User: Which surface does this minibinder cover on its target, a polymerase nucleotidyl transferase domain-containing protein from unclassified Bacillota?

Target sequence: MGFRMPRAREREKMLDAALQRFLSGVVSTDVEQVIHFGSHAAGSVNSSSDIDLIVIRPTSLPFVHRADDLVDLFPPGTPVDLLVYTPEEWSHLSANRGFHKQAREEGRVIYDARRRGRASVAEPGGA

Starting binder: SKFEELFRKYDERFEELYEKVENGEPKEEIMKELEELKKEIKKVDPKLAQLFKVYYKILKRMIQ

A model of the two together, with the target as the first chain:
């Protein structure tokens, strides 16, 4: 990665801060996993980059409404793309459909509700 | 519902393009089809266009 323009650095800082705010809020929801992909996840932010997320949650809402409450966890006007799936949907789609396979391959799990309670993973004191 | 029917229609149209990339079909032809599909969805329903924005971005990366 070569020298970055100042505007790209400012956008990266804004996206980083917005993502951290979202992750702090998501712990109080039924979200099970968040997958981060795209140019922000790859560290190749430019002046038009968005936060691209796949969110996995046990929802009965129609697809078009599944992200409504999650959008509010971002600062207003944050350039974010959210796609929300149930665990069953994601398991099937990410194994069988081209978009979902590629997003899984490119993506990184940045939140996992099953892992957030690992407070007892303390290094042993040398002795 | 009509929205769900349109969503399934365009989800399948994108899948066909992903398959063409995987099968090694000419990238220029796939790119042309992708741009036409993007324009079509936007005319039909802007909310659908927003949902498929990520599909478009990923497919475009795969072609380039």
């Amino acid at each position: 990665m070569g020298f970055r323009m100042p505007r790209a650095r400012e956008r990266e800082k804004m996206l980083d801060a917005a993502l951290q705010r979202f992750l702090s809020g998501v712990v109080s929801t039924d979200v099970e996993q968040v997958i981060h992909f795209g140019s922000h996840a790859a560290g190749s932010v430019n002046s038009s980059s968005d936060i691209d997320l796949i969110v996995i949650r046990p929802t009965s809402l129609p697809f078009v409404h599944r992200a409504d409450d999650l959008v509010d966890l971002f600062p207003p006007g944050t350039p974010v793309d959210l796609l929300v799936y149930t665990p069953e949907e994601w398991s099937h789609l990410s194994a069988n459909r081209g978009f979902h396979k590629q997003a899984r391959e490119e993506g990184r799990v940045i939140y996992d509700a099953r892992r957030r309670g690992r407070a007892s993973v303390a290094e042993p004191g040398g002795a | 519902s009509k929205f769900e029917e349109l969503f399934r229609k365009y989800d399948e149209r994108f899948e066909e393009l992903y398959e063409k990339v995987e099968n090694g079909e000419p990238k220029e032809e796939i790119m042309k089809e992708l741009e036409e599909l993007k324009k079509e969805i936007k005319k039909v329903d802007p909310k659908l266009a927003q949902l498929f924005k990520v599909y478009y971005k990923i497919l475009k990366r795969m072609i380039q």

Advisor: It covers a hydrophobic patch formed by the target's Phe37, Phe63, Val64, Leu83 and Phe99, along with acidic Asp50, Asp52, Asp81 and Glu106 and the loop residue Arg97. The binder meets this surface with its first and third helices. All structures and binding changes here are computed, not measured, and reflect how a model rates each variant's predicted interface.

User: What does Glu15Gln do in the binder's first helix?

Advisor: Predicted affinity falls, so the starting design remains the current lead. Both side chains lie against target Arg97, but a hydrogen bond to the target backbone shifts from Gly98 to Phe99, and binder Arg61 loses its salt bridge to target Glu106. A negative charge may suit the neighborhood of Arg97 better.

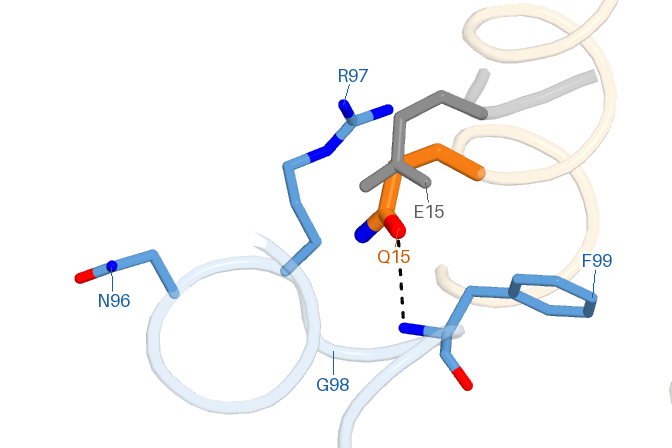
Glu15Gln beside target Arg97, Gly98 and Phe99, with the old side chain gray, the new one orange and target residues blue. Dashes in these pictures mark polar contacts in a single prediction; only those that persist from model to model count as bonds in the text.

User: And Leu51Ile + Val54Arg, in the third helix?

Advisor: The pair brings a large predicted loss. Leu51 rests on target Phe63, whereas isoleucine only grazes Phe63 and Val64. Arg54 forms a salt bridge with target Asp81 but gives up valine's contact with Phe37. Poorer hydrophobic packing may outweigh the new bridge, though neither replacement can be blamed alone.

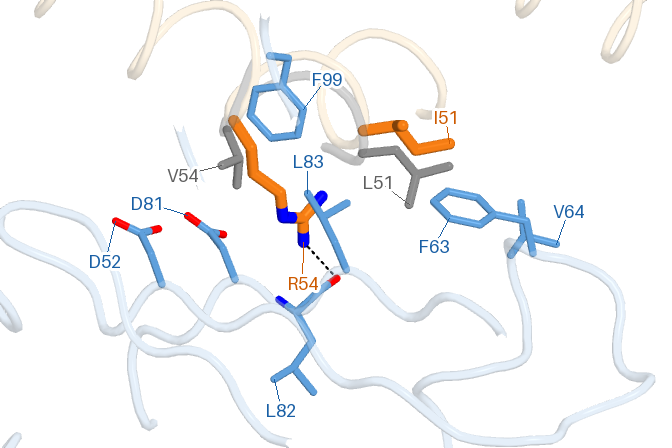
Leu51Ile + Val54Arg with target Phe63, Val64, Asp81 and Leu83.

User: How does Met62Asp fare?

Advisor: It is predicted to be strongly deleterious. Methionine lies against target Gln102, while the aspartate variant cannot be placed reliably, leaving no contacts to interpret. Repulsion from nearby target Glu106 is only a possibility.

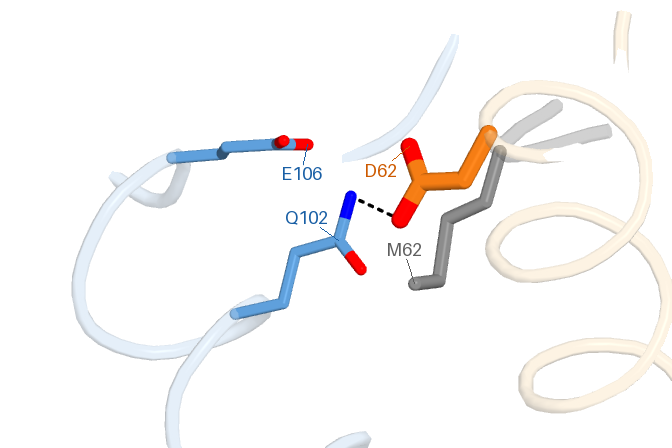
Met62Asp near target Gln102 and Glu106.

User: What about Tyr18Val?

Advisor: This variant is predicted to bind worse. Valine still touches target Gly98 and Phe99, but binder Val54 loses contact with Phe99. New contacts from binder Tyr55 to target Leu83 and Tyr85 apparently do not compensate.

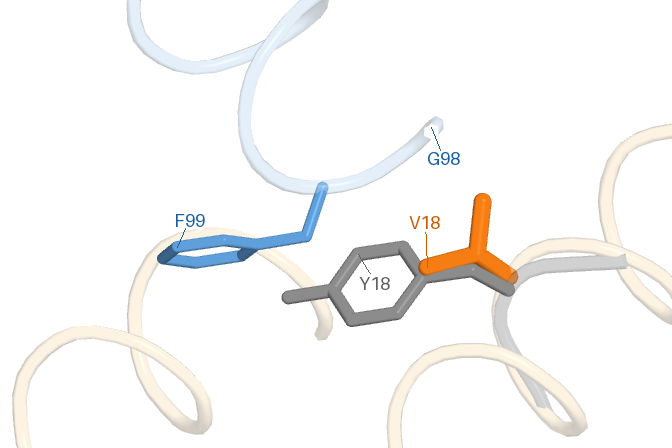
Tyr18Val against target Gly98 and Phe99.

User: What happens with Glu4Asp + Val54Met?

Advisor: Predicted affinity rises, and this becomes the current lead. Glu4 has no stable partner, whereas Asp4 hydrogen bonds to the backbone of target Phe63 and Val64. Met54 keeps valine's contacts with target Phe37, Asp81, Leu83 and Phe99, and also reaches Asp52 and Leu82. Its long, flexible chain plausibly fills the space better, but either replacement could supply the gain.

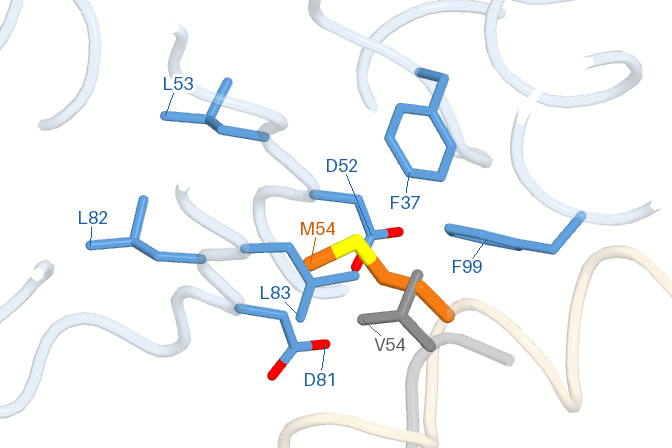
Val54Met among target Phe37, Asp52, Asp81, Leu82, Leu83 and Phe99.

User: What does Ile58Gln do on that background?

Advisor: It is predicted to be beneficial and is carried forward. Isoleucine touches target Phe37, Phe99, Gln102 and Ala103. Glutamine retains only Phe99 and Gln102 but adds a hydrogen bond to the Phe99 backbone, suggesting that a well-placed amide is worth more here than broader packing.

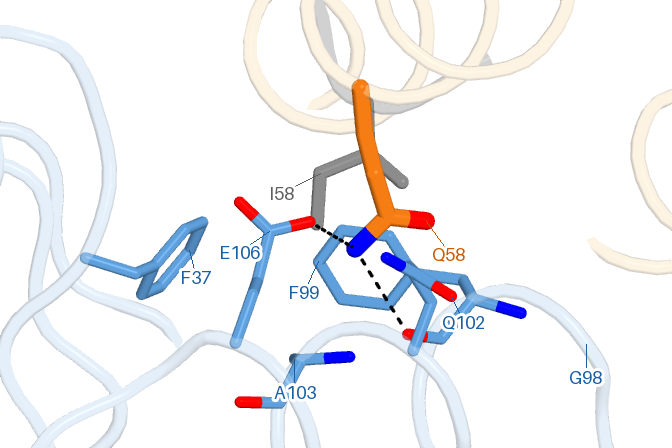
Ile58Gln with target Phe37, Phe99, Gln102 and Ala103.

User: How about Glu15Asn + Tyr55Met?

Advisor: Predicted affinity falls sharply. In the current lead, Glu15 has a salt bridge to target Arg97 and a hydrogen bond to the Gly98 backbone, and asparagine makes neither. Met55 touches target Phe99 as tyrosine does. The contacts point toward position 15, but this round cannot separate the two.

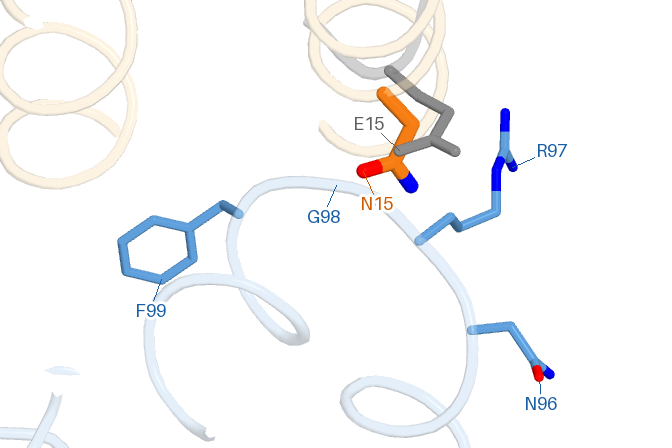
Glu15Asn beside target Arg97, Gly98 and Phe99.

User: What is the effect of Asp11Gln?

Advisor: It gives a predicted loss. Position 11 trades its salt bridge with target Arg97 for contact with His100, and binder Glu15 loses its own bridge to Arg97. The acidic side chains may hold that arginine cooperatively.

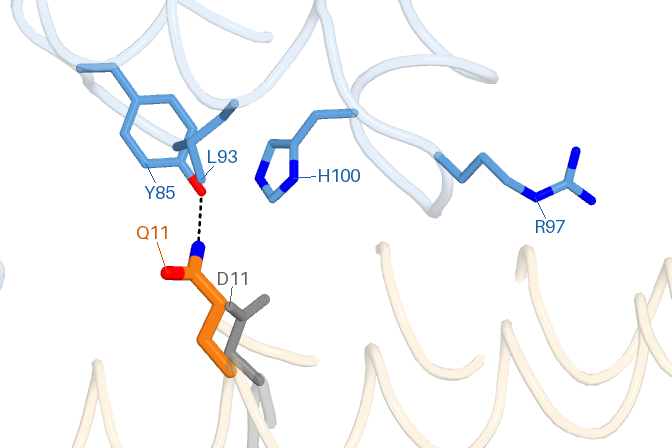
Asp11Gln near target Arg97 and His100.

User: And Glu15Asn by itself?

Advisor: It is predicted to bind far worse, so a large loss does not require Tyr55Met. The bonds to target Arg97 and Gly98 again disappear, as does binder Asp11's bridge, although binder Glu19 picks up Arg97. Together with Glu15Gln, this suggests that both charge and reach matter.

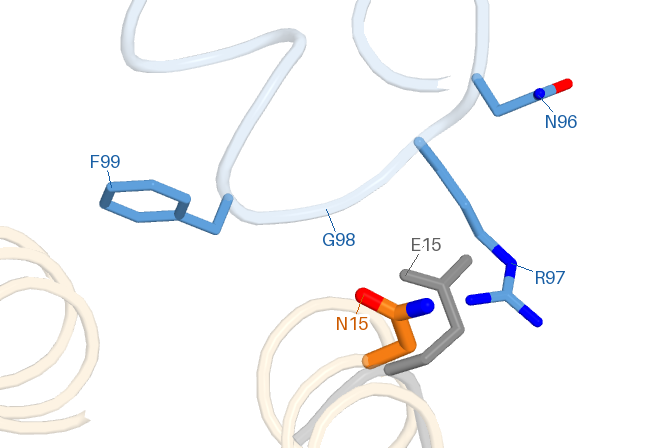
Glu15Asn with target Asn96, Arg97, Gly98 and Phe99.

User: What comes of Phe3Trp?

Advisor: The result is a large predicted loss. Either ring rests on target Val64, and binder Lys47 and Leu51 even gain contacts with that residue. The contacts do not explain this outcome.

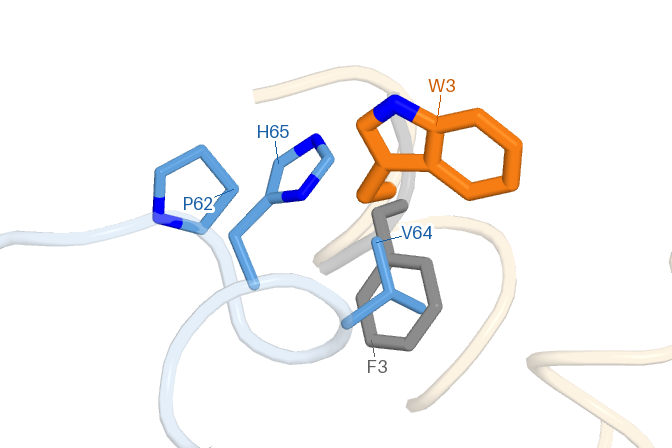
Phe3Trp near target Pro62, Val64 and His65, with the old binder laid onto the new pose.

User: How does Leu51Phe do?

Advisor: It yields a predicted gain and joins the current lead. Leucine at this stage only brushes target Phe63, Leu82 and Leu83, whereas phenylalanine sits firmly against Phe63, Val64 and Leu83. The larger ring probably closes a hydrophobic gap. Binder Lys57 also gains a salt bridge to target Asp50.

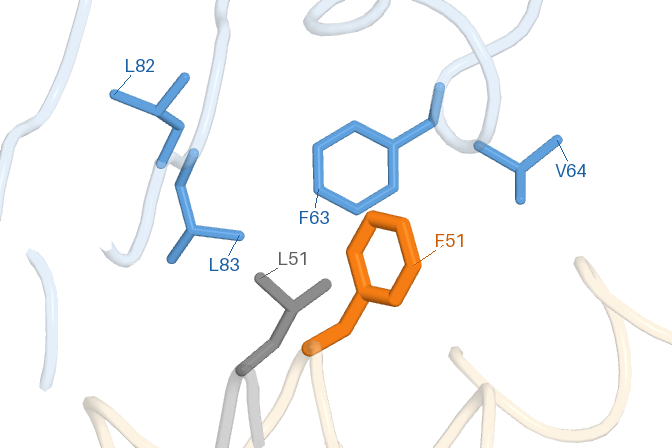
Leu51Phe among target Phe63, Val64, Leu82 and Leu83.

User: What about Gln58Arg?

Advisor: Predicted affinity drops steeply. Arginine hydrogen bonds to target Gln102 and pairs with Glu106, but loses glutamine's bond to the Phe99 backbone. Binder Arg61 meanwhile loses Glu106, so the new salt bridge seems merely to displace an existing one.

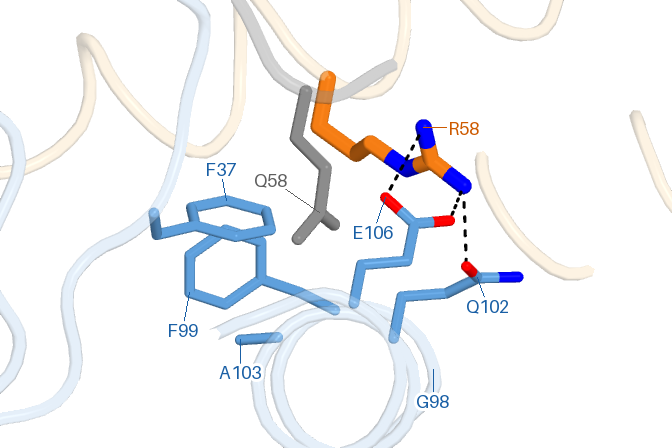
Gln58Arg beside target Phe99, Gln102 and Glu106.

User: And Phe51Ile + Met54Ile?

Advisor: Together they are predicted to be deleterious. Ile51 has no lasting contact with the target, and Ile54 misses target Asp52 and Leu82, which methionine reaches. These shorter, branched chains appear to underfill the site, though their separate costs are unknown.

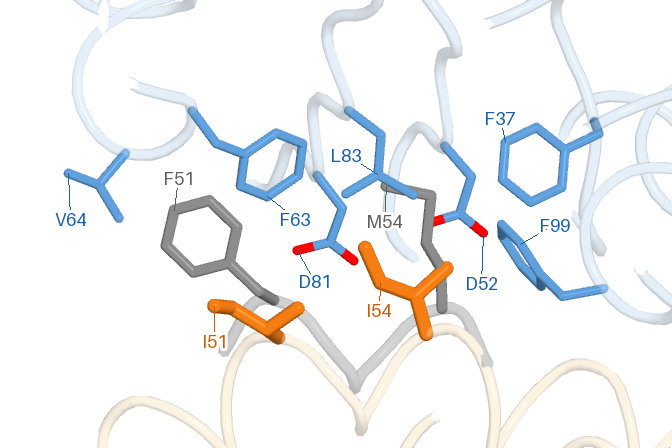
Phe51Ile + Met54Ile with target Phe37, Asp52, Phe63, Val64 and Leu83.

User: What does Asp11Leu do?

Advisor: It is predicted to bind much worse. Like glutamine, leucine touches target His100 instead of pairing with Arg97. Binder Glu12 and Glu15 also lose their bridges to that arginine, which supports the idea that Asp11 helps organize an acidic cluster.

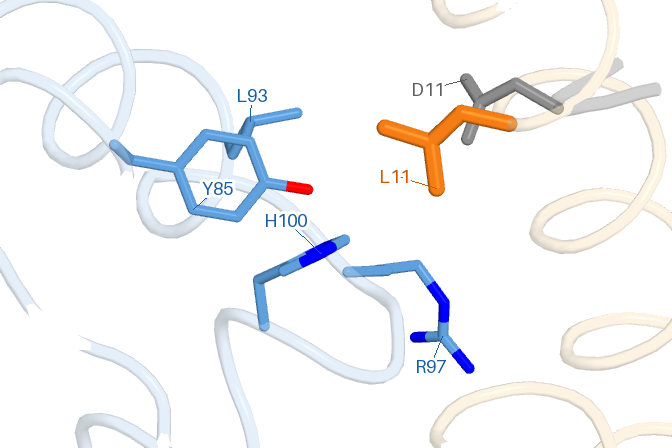
Asp11Leu near target Tyr85, Arg97 and His100.

User: How does the round with Tyr18Phe + Gln58Phe turn out?

Advisor: It ends in a large predicted loss. Phe18 keeps the contacts with target Gly98 and Phe99. Phe58 adds packing against target Phe37 and Ala103, but its ring cannot make glutamine's hydrogen bond to Phe99. Either replacement could be responsible.

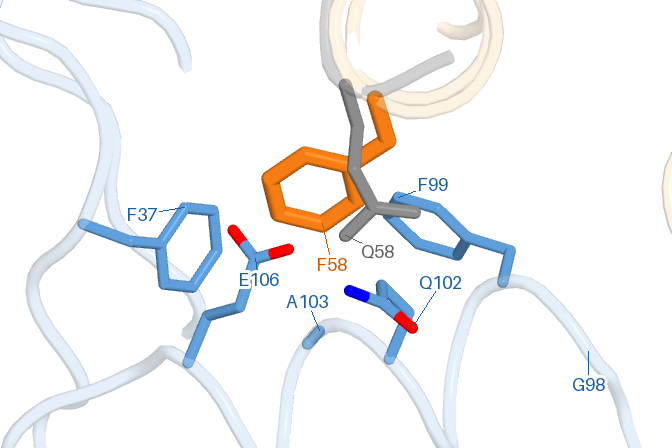
Gln58Phe among target Phe37, Phe99, Gln102 and Ala103.

User: What about Tyr18Phe alone?

Advisor: It is predicted to be strongly deleterious on its own, leaving the cost of Phe58 unresolved. The ring still meets target Gly98 and Phe99, but binder Gln58 loses its bond to the Phe99 backbone. Valine and phenylalanine both lack tyrosine's hydroxyl, so that group may matter, although no direct contact shows why.

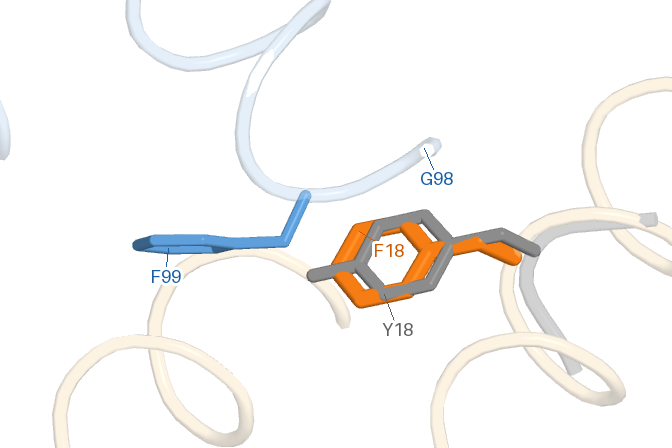
Tyr18Phe against target Gly98 and Phe99.

User: And Met54Tyr?

Advisor: Predicted affinity falls a long way. Methionine nestles among target Phe37, Leu83 and Phe99, whereas the tyrosine variant has no dependable modelled placement. A bulky, rigid ring may not fit, but there are no contacts to confirm this.

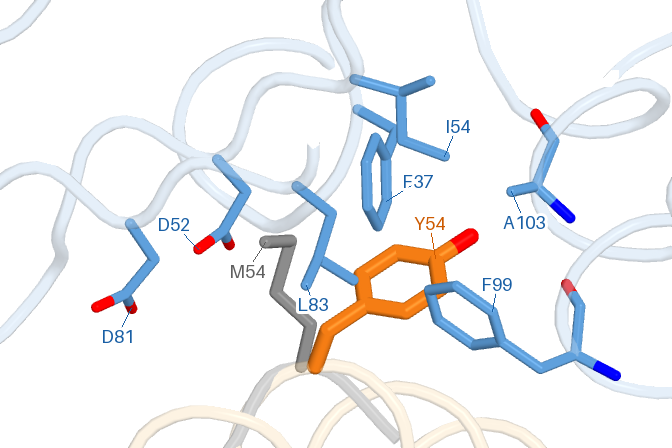
Met54Tyr near target Phe37, Asp81, Leu83 and Phe99, with the variant laid onto the earlier design's pose.

User: Which design comes out best overall?

Advisor: The one carrying Glu4Asp + Leu51Phe + Val54Met + Ile58Gln, which has a confidently modelled interface and is predicted to bind far better than the start.

Final binder: SKFDELFRKYDERFEELYEKVENGEPKEEIMKELEELKKEIKKVDPKLAQFFKMYYKQLKRMIQ

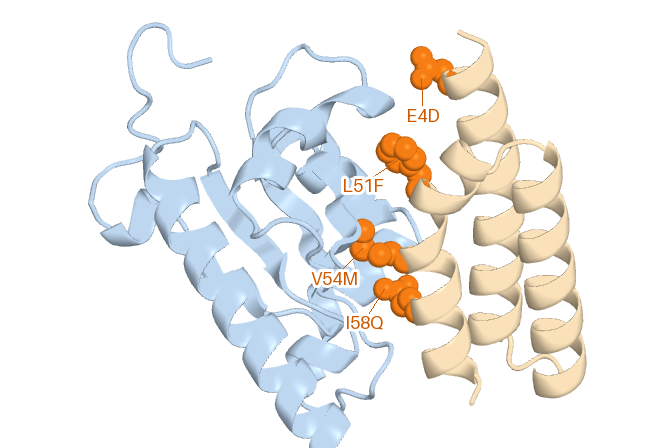
The whole final complex, with the target pale blue, the binder pale orange and side chains that differ from the start as orange spheres.

User: What does this target want from a binder?

Advisor: The predictions favor a well-filled hydrophobic center, with aromatic binder Phe51 against target Phe63, Val64 and Leu83, and flexible binder Met54 against target Phe37, Leu83 and Phe99. Met54 shares its credit with Asp4, although Asp4 makes no steady contact in the final complex.

Around that center, they favor acidic binder residues at 11, 12 and 15 facing target Arg97, tyrosine at 18, and glutamine at 58 bonding to the target backbone. Binder Phe3 and Met62 are best kept. Binder Lys53, Lys57 and Arg61 complement the target's acidic residues, though no round tests them.

The predictions disfavor removing the charge at binder positions 11 or 15, tryptophan at 3, valine or phenylalanine at 18, tyrosine at 54, arginine at 58 and aspartate at 62. Isoleucine at 51 also fares poorly when paired with arginine or isoleucine at 54.